# Minibinder designs against tRNA (Mo5U34)-methyltransferase

The target is a bacterial tRNA (Mo5U34)-methyltransferase.

Target sequence: MLATDHFCWSGEGWGTKAGFELARRALGSRVEDRDIDVFGLSPQSVGEFDIVLFLGVLYHMRDPLGALERAASVARELLIVETEVDLLWRRRPAAAFYPAGELNGDPTNWWGPNPAAVRAMLLCAGFARAEMVDLSPSLPFRLAKAAVRFAAKGASPFTTAQRARAVFHAYRSPCESE

Starting binder sequence: GPIEVFVLQGEEGLSESQIEAIVKRLVRVVRRRHPGKKIRVVIREEDGVVDIEIYVSDPDDPSTEEVVLRIPLPRRRN

Backbone model:
């Protein structure tokens, strides 16, 4: 798992072609890739930021609530979380456990919380308010994906259709005035 | 003053709707920090990366334009 500071991002699968418009990427990049363990995040180790983006990380965490608490500790105003969600049919906070690569065949995926659980964990982490602002793909597309996966490898359509990716916004302040 | 942003990201790319949701929120933050300024959002995509740049300028004076936020985000490929 890789972390980036400010403007840069890292990962050896990126930047492989010279076809980029270099002007867009040359402006003001002053940040090197840093290997930062989520559980090493603190105001002392990285400082505090107006906005923290937490994208595609949560379901890799063995301790998702602890990871969100660490991200929260460095977010002054706003934490944006993007994650796989599961159990979309369940209204109460719940999370699927993936002991053997059940999410996309990747054994480093441990938990698939549902939206209620993500919102509840963000409130537990100390935010005053948390909301889901995006859920993708839509149900019709999830049903189409379920049919394809069933045909290709026998995957349960119910399991496939109840998973999605979502974006959540968590706010330190209960109001939008700053 | 610049908006300080920290990005933690995994290997997964973002869909167009997810990027839009993030950008809308970022613009709201920029507008709050730069009241009365003209805001311009530039989104460029190349090689699976979406580069989001947000500029502010004085109304009626494009020469004052400056970048106040630049974030590369991974785009989900099909």

All structures and binding effects here are model predictions, not experimental results.

## Design 1: E11P and R25E

In the starting binder, loop residue E11 has no consistent target partner. R25, on the helix, lies against target L78, H169 and Y171 and hydrogen-bonds to Y171.

Predicted affinity increases, and this design becomes the current lead. P11 meets target H60, while E25 keeps the arginine's contacts and adds target I80. Proline may stiffen the loop, and position 25 seems not to need a positive charge, but the two contributions cannot be separated.

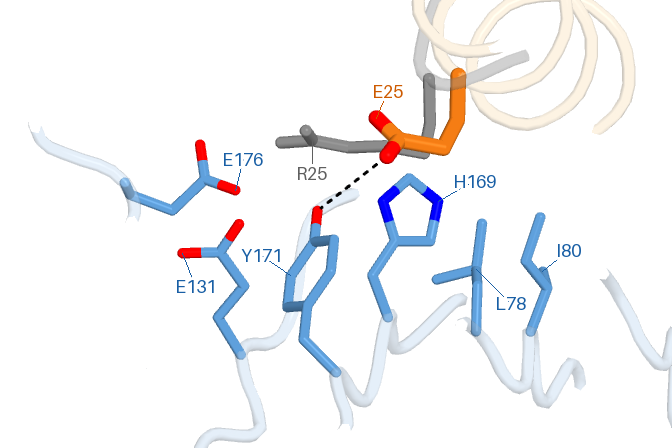
R25E near target L78, I80, H169 and Y171, with the old side chain gray, the new one orange and target residues blue. Each close-up shows one of several predicted models, with close polar atoms joined by dashes; a bond that most other predictions lack is treated as absent in the text.

## Design 2: E4K and R70W

Binder E4 rests on target F49, forms backbone hydrogen bonds with D50 and I51, and makes a salt bridge to target R76. Binder R70 has no regular contact.

Predicted affinity is essentially unchanged, so the current lead stays. K4 keeps the backbone bonds, and W70 reaches target W14 and G19. Losing the salt bridge may be offset by removing the like-charge pairing with target D50.

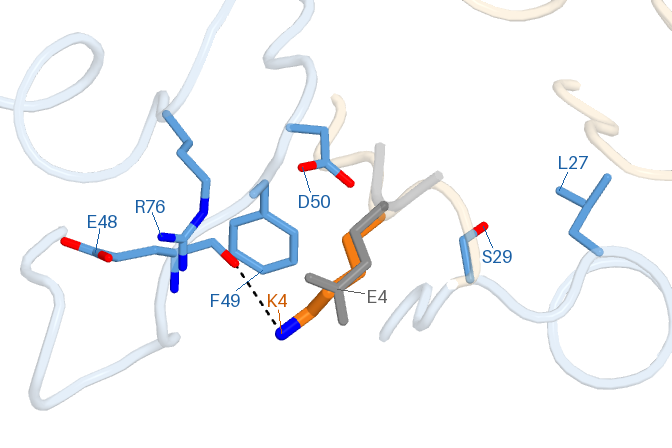
E4K beside target E48, F49, D50 and R76.

## Design 3: V7Y and S17Y

V7, on the binder's first strand, touches target L53. S17, on its helix, hydrogen-bonds to target D134.

Predicted affinity decreases sharply, and the pair is dropped. Y7 still meets L53, but Y17 only grazes target D134 and S136. The lost hydrogen bond is a plausible cause, as is the difficulty of fitting large rings where small side chains sat.

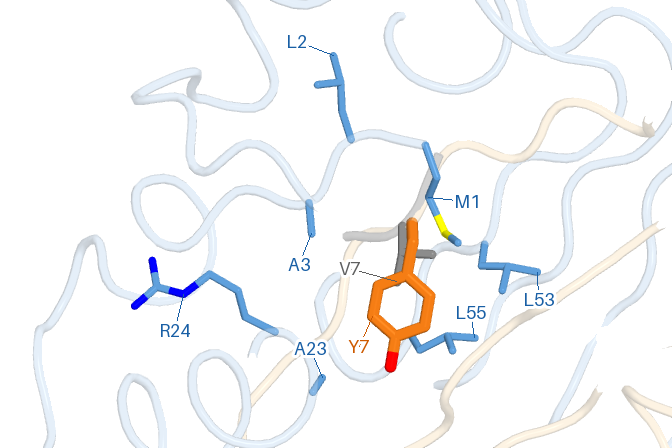
V7Y with target A23, R24, L53 and L55.

## Design 4: L8Y and Q9R

Binder L8 contacts target F54 and pairs its backbone with L53 and L55. Binder Q9 leans on target L55.

The result is a decrease in predicted affinity, and neither mutation is kept. Y8 gains contacts, including hydrogen bonds to the backbone of target I36 and V38. However, R9 hardly reaches L55, and the binder repositions, breaking its R32 salt bridge to target E77. These losses may outweigh what the tyrosine adds.

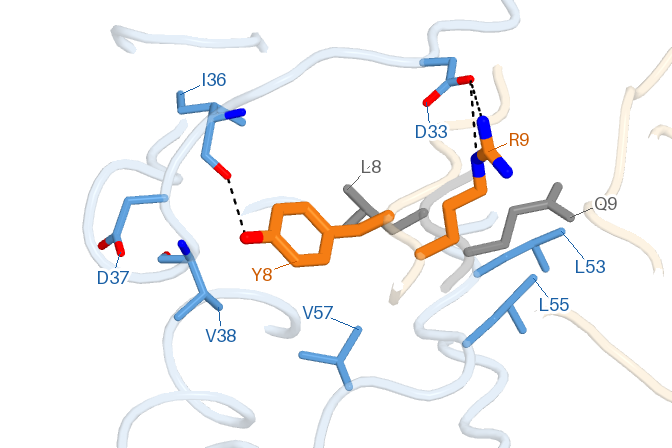
L8Y and Q9R among target I36, V38, L53, L55 and V57.

## Design 5: P2Y and R33Y

Binder P2 just brushes target D50, while R33 on the helix forms salt bridges with target D50 and E77.

A large decrease in predicted affinity leaves the current lead in place. Y2 finds target L27, but Y33 makes only faint contact with the acidic pair, and binder S17 loses its bond to target D134. A neutral ring cannot replace arginine's charge, which probably explains some of the drop.

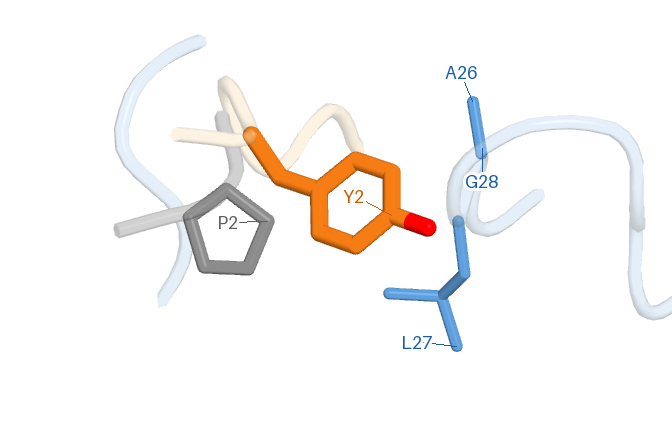
P2Y next to target A26, L27 and G28.

## Design 6: P2E and F6L

Binder P2 is only loosely in touch with target D50. F6 sits against hydrophobic target residues L41, V46, F49 and V52, with backbone bonds to I51 and L53.

Predicted affinity decreases, so the design is set aside. E2 touches target M1. L6 keeps the backbone bonds, F49 and V52, and exchanges L41 and V46 for A23. An acid near target D50 could be unfavorable, though the contacts do not establish a cause.

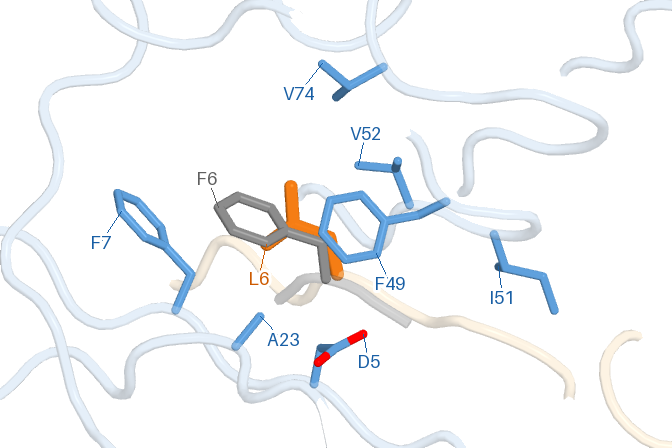
F6L with target A23, F49, I51 and V52.

## Design 7: V5E and F6L

Binder V5 lies over target I51 and L53, next to F6 and its hydrophobic contacts with target L41, V46, F49 and V52.

Against the current lead, predicted affinity decreases, and the mutations are discarded. L6 retains F49 and V52, while E5 scarcely touches target F49 and I51. A carboxylate is costly to bury against nonpolar side chains, making V5E the likelier cause.

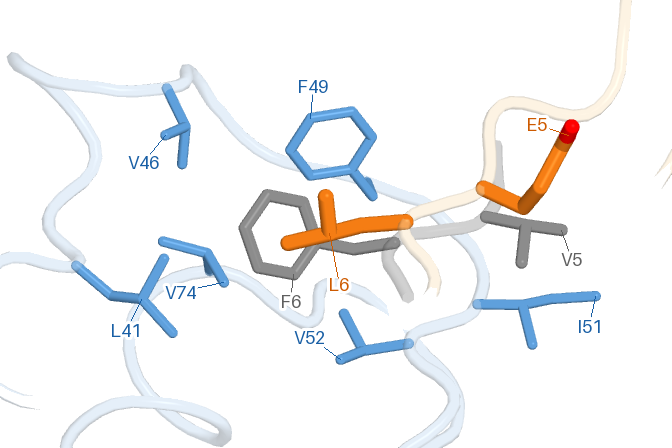
V5E and F6L near target L41, V46, F49, I51 and V52, with the old binder overlaid on the new pose.

## Design 8: A21L and I22V

Both positions are on the binder's helix. A21 lightly touches target V133, D134, V167 and H169, and I22 nestles against target L55 and I80.

This pair decreases predicted affinity and is not carried forward. The shorter V22 loses both partners and only skims target L53. L21 presses on target D134, which loses its hydrogen bond to binder S17. Lost packing and crowding could both contribute.

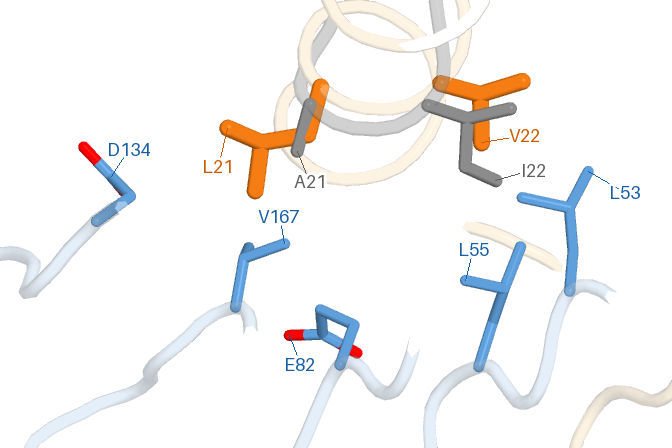
A21L and I22V near target L53, L55, D134 and V167, with the old binder superimposed on the new pose.

## Design 9: A21L and I71L

Binder A21 has glancing contacts around target V133 and D134. I71, on the binder's fourth strand, rests on target L53.

Predicted affinity decreases, and the current lead holds. Neither leucine makes much contact, and binder V5 slips off target I51. The bond from binder S17 to target D134 disappears in both A21L designs, suggesting that leucine is too bulky here, although it is never tested alone.

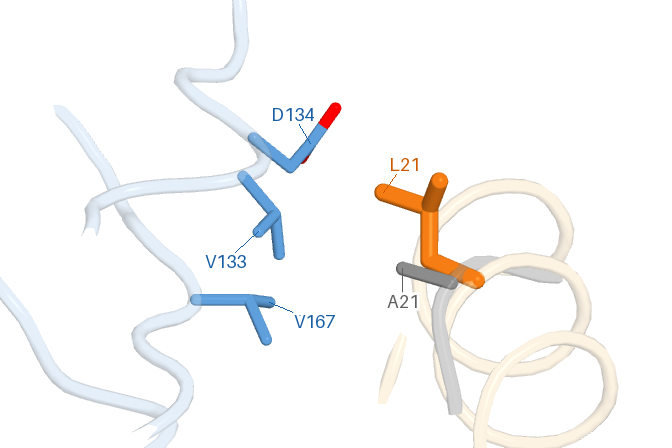
A21L facing target V133, D134 and V167.

## Design 10: E4K and R76A

Binder E4 bridges to target R76 and lies close to target D50. The binder's own R76 sits near another positive residue, target R165.

There is no appreciable change in predicted affinity, and the pair is not adopted. K4 preserves the backbone bonds, while A76 has no lasting contact. Removing both like-charge pairings may balance the lost salt bridge, or these charges may simply matter little.

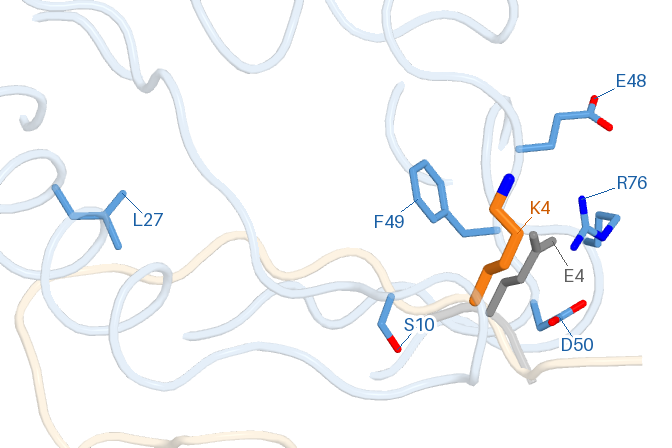
E4K near target E48, F49, D50 and R76.

## Design 11: V5L and L69A

Binder V5 covers target I51 and L53. L69, on the fourth strand, has no persistent target contact.

Here predicted affinity decreases, so both mutations are left behind. L5 keeps only I51, and A69 stays off the target. Binder E25 and L26 also lose target I80 and I51, respectively. Valine's branched shape may suit the strand better, or alanine may weaken the binder's own packing.

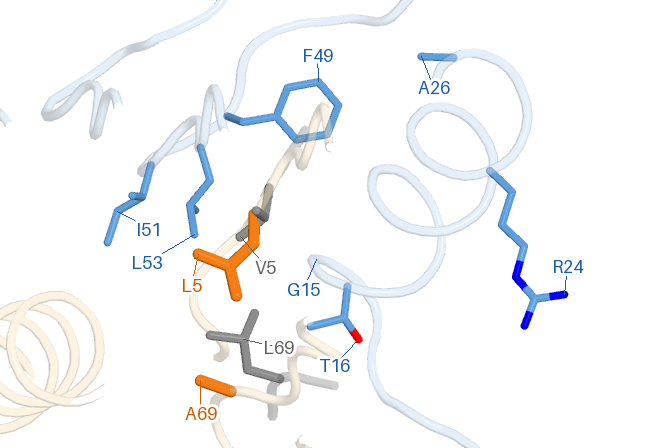
V5L and L69A, with target F49, I51 and L53 among the residues drawn.

## Design 12: I3N and R28K

Binder I3 lies against target I51, and R28 on the helix forms a salt bridge with target E178.

Predicted affinity decreases, and the current lead is retained. N3 leaves I51, K28 does not maintain the bridge, and binder E4 loses target F49 and one hydrogen bond to D50. A polar residue at position 3 may loosen the start of the strand, though the lost bridge could also matter.

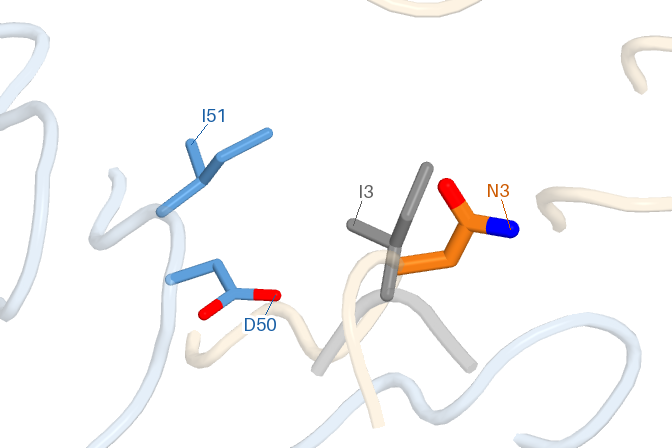
I3N beside target D50 and I51.

## Design 13: E4M and F6L

Binder E4 pairs its charge with target R76, and F6 reaches target L41, V46, F49 and V52.

Predicted affinity holds about level, and the current lead is unchanged. M4 loses both the salt bridge and the like-charge pairing with target D50, and L6 gives up L41 and V46. Both keep their backbone bonds and target F49, which may matter more than the exact side chains.

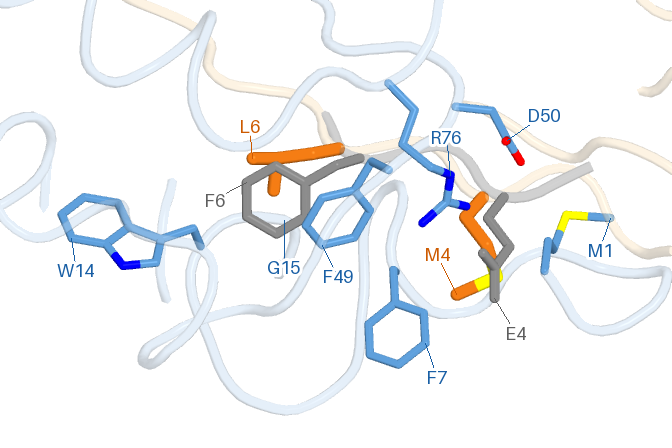
E4M and F6L with target F49, D50 and R76.

## Design 14: F6L and Q18A

Binder F6 occupies the hydrophobic patch around target F49 and V52. Q18, on the helix, hydrogen-bonds to target E82 and touches V167.

Predicted affinity increases, making this the current lead. L6 keeps F49 and V52 and meets target L22, while A18 has only light contacts. As the binder resettles, its L8 reaches target L41 and its P11 reaches W14. No other F6L design improves, so a smaller residue at position 18 may allow a better fit, alone or together with L6.

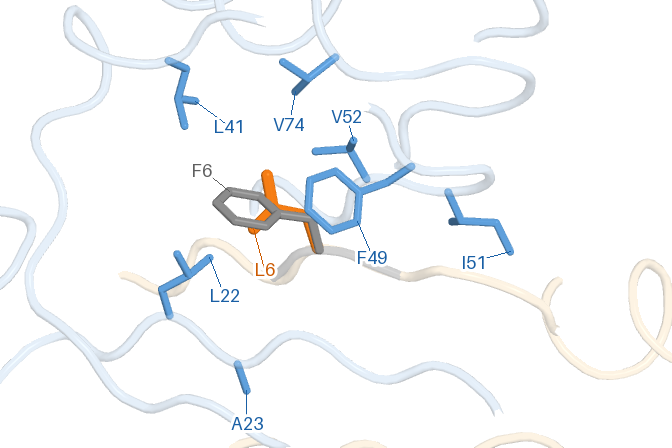
F6L among target L22, L41, F49 and V52.

## Design 15: L69I and P74R

Neither L69 nor P74, both on the binder's fourth strand, makes regular contact with the target.

The outcome is an increase in predicted affinity, and both mutations are kept. I69 remains off the target, and R74 merely brushes target W9. Binder L26 regains target I51, while L8 and I71 lose target L41 and L53, respectively. The contacts do not explain the gain, which might arise within the binder's fold.

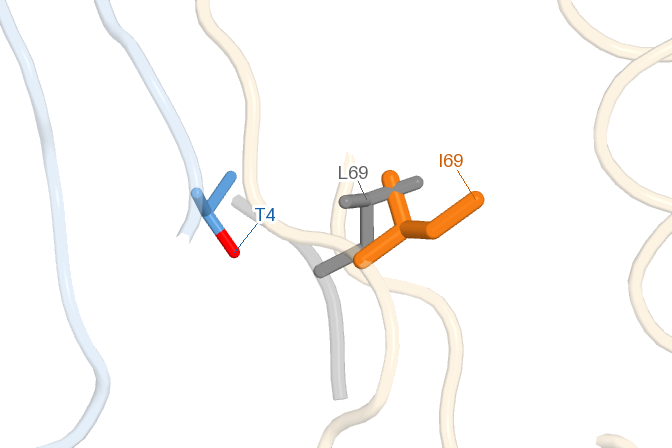
L69I with target T4.

## The final binder

Design 15 is the best overall. It carries F6L, E11P, Q18A, R25E, L69I and P74R, with a confidently modelled interface and a large increase in predicted affinity over the start.

Final sequence: GPIEVLVLQGPEGLSESAIEAIVKELVRVVRRRHPGKKIRVVIREEDGVVDIEIYVSDPDDPSTEEVVIRIPLRRRRN

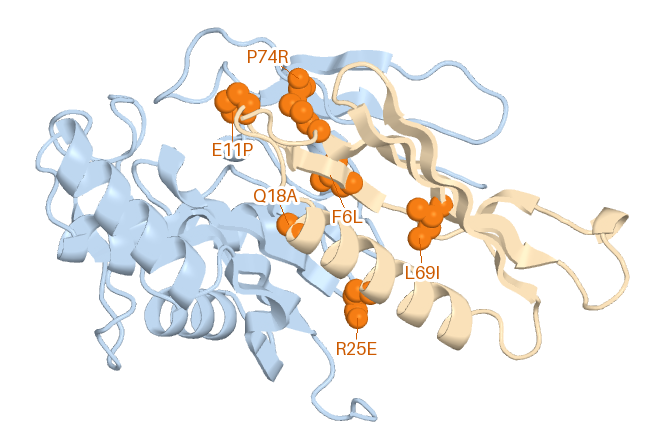
The final complex, with the target pale blue, the binder pale orange and side chains that differ from the start as orange spheres.

## What the predictions favor

The models favor a binder strand whose backbone, at positions 4, 6, 8 and 10, pairs with target D50 through L55. Compact hydrophobic side chains at I3, V5, L6, V7 and L8 cover target F49 through F54. Position 4 appears to tolerate glutamate, lysine or methionine.

On the binder's helix, I22, L26 and V29 supply nonpolar contact with target L55 and I51, and E25 lies against L78, I80 and H169 while hydrogen-bonding to Y171. The predictions favor a small hydrogen-bonding residue at 17 for target D134 and S136, alanine at 18 and 21, and arginines at 32 and 33 for the acidic patch of target D50 and E77. In the binder's loop, P11 meets target W9, and E12 hydrogen-bonds to Y59 and H60.

They disfavor polar or charged residues at binder positions 3 and 5, bulk at 7, 17 and 21, a shorter side chain at 22, and losing the positive charge at 33. Because every design changes two residues, these single-position preferences remain inferences.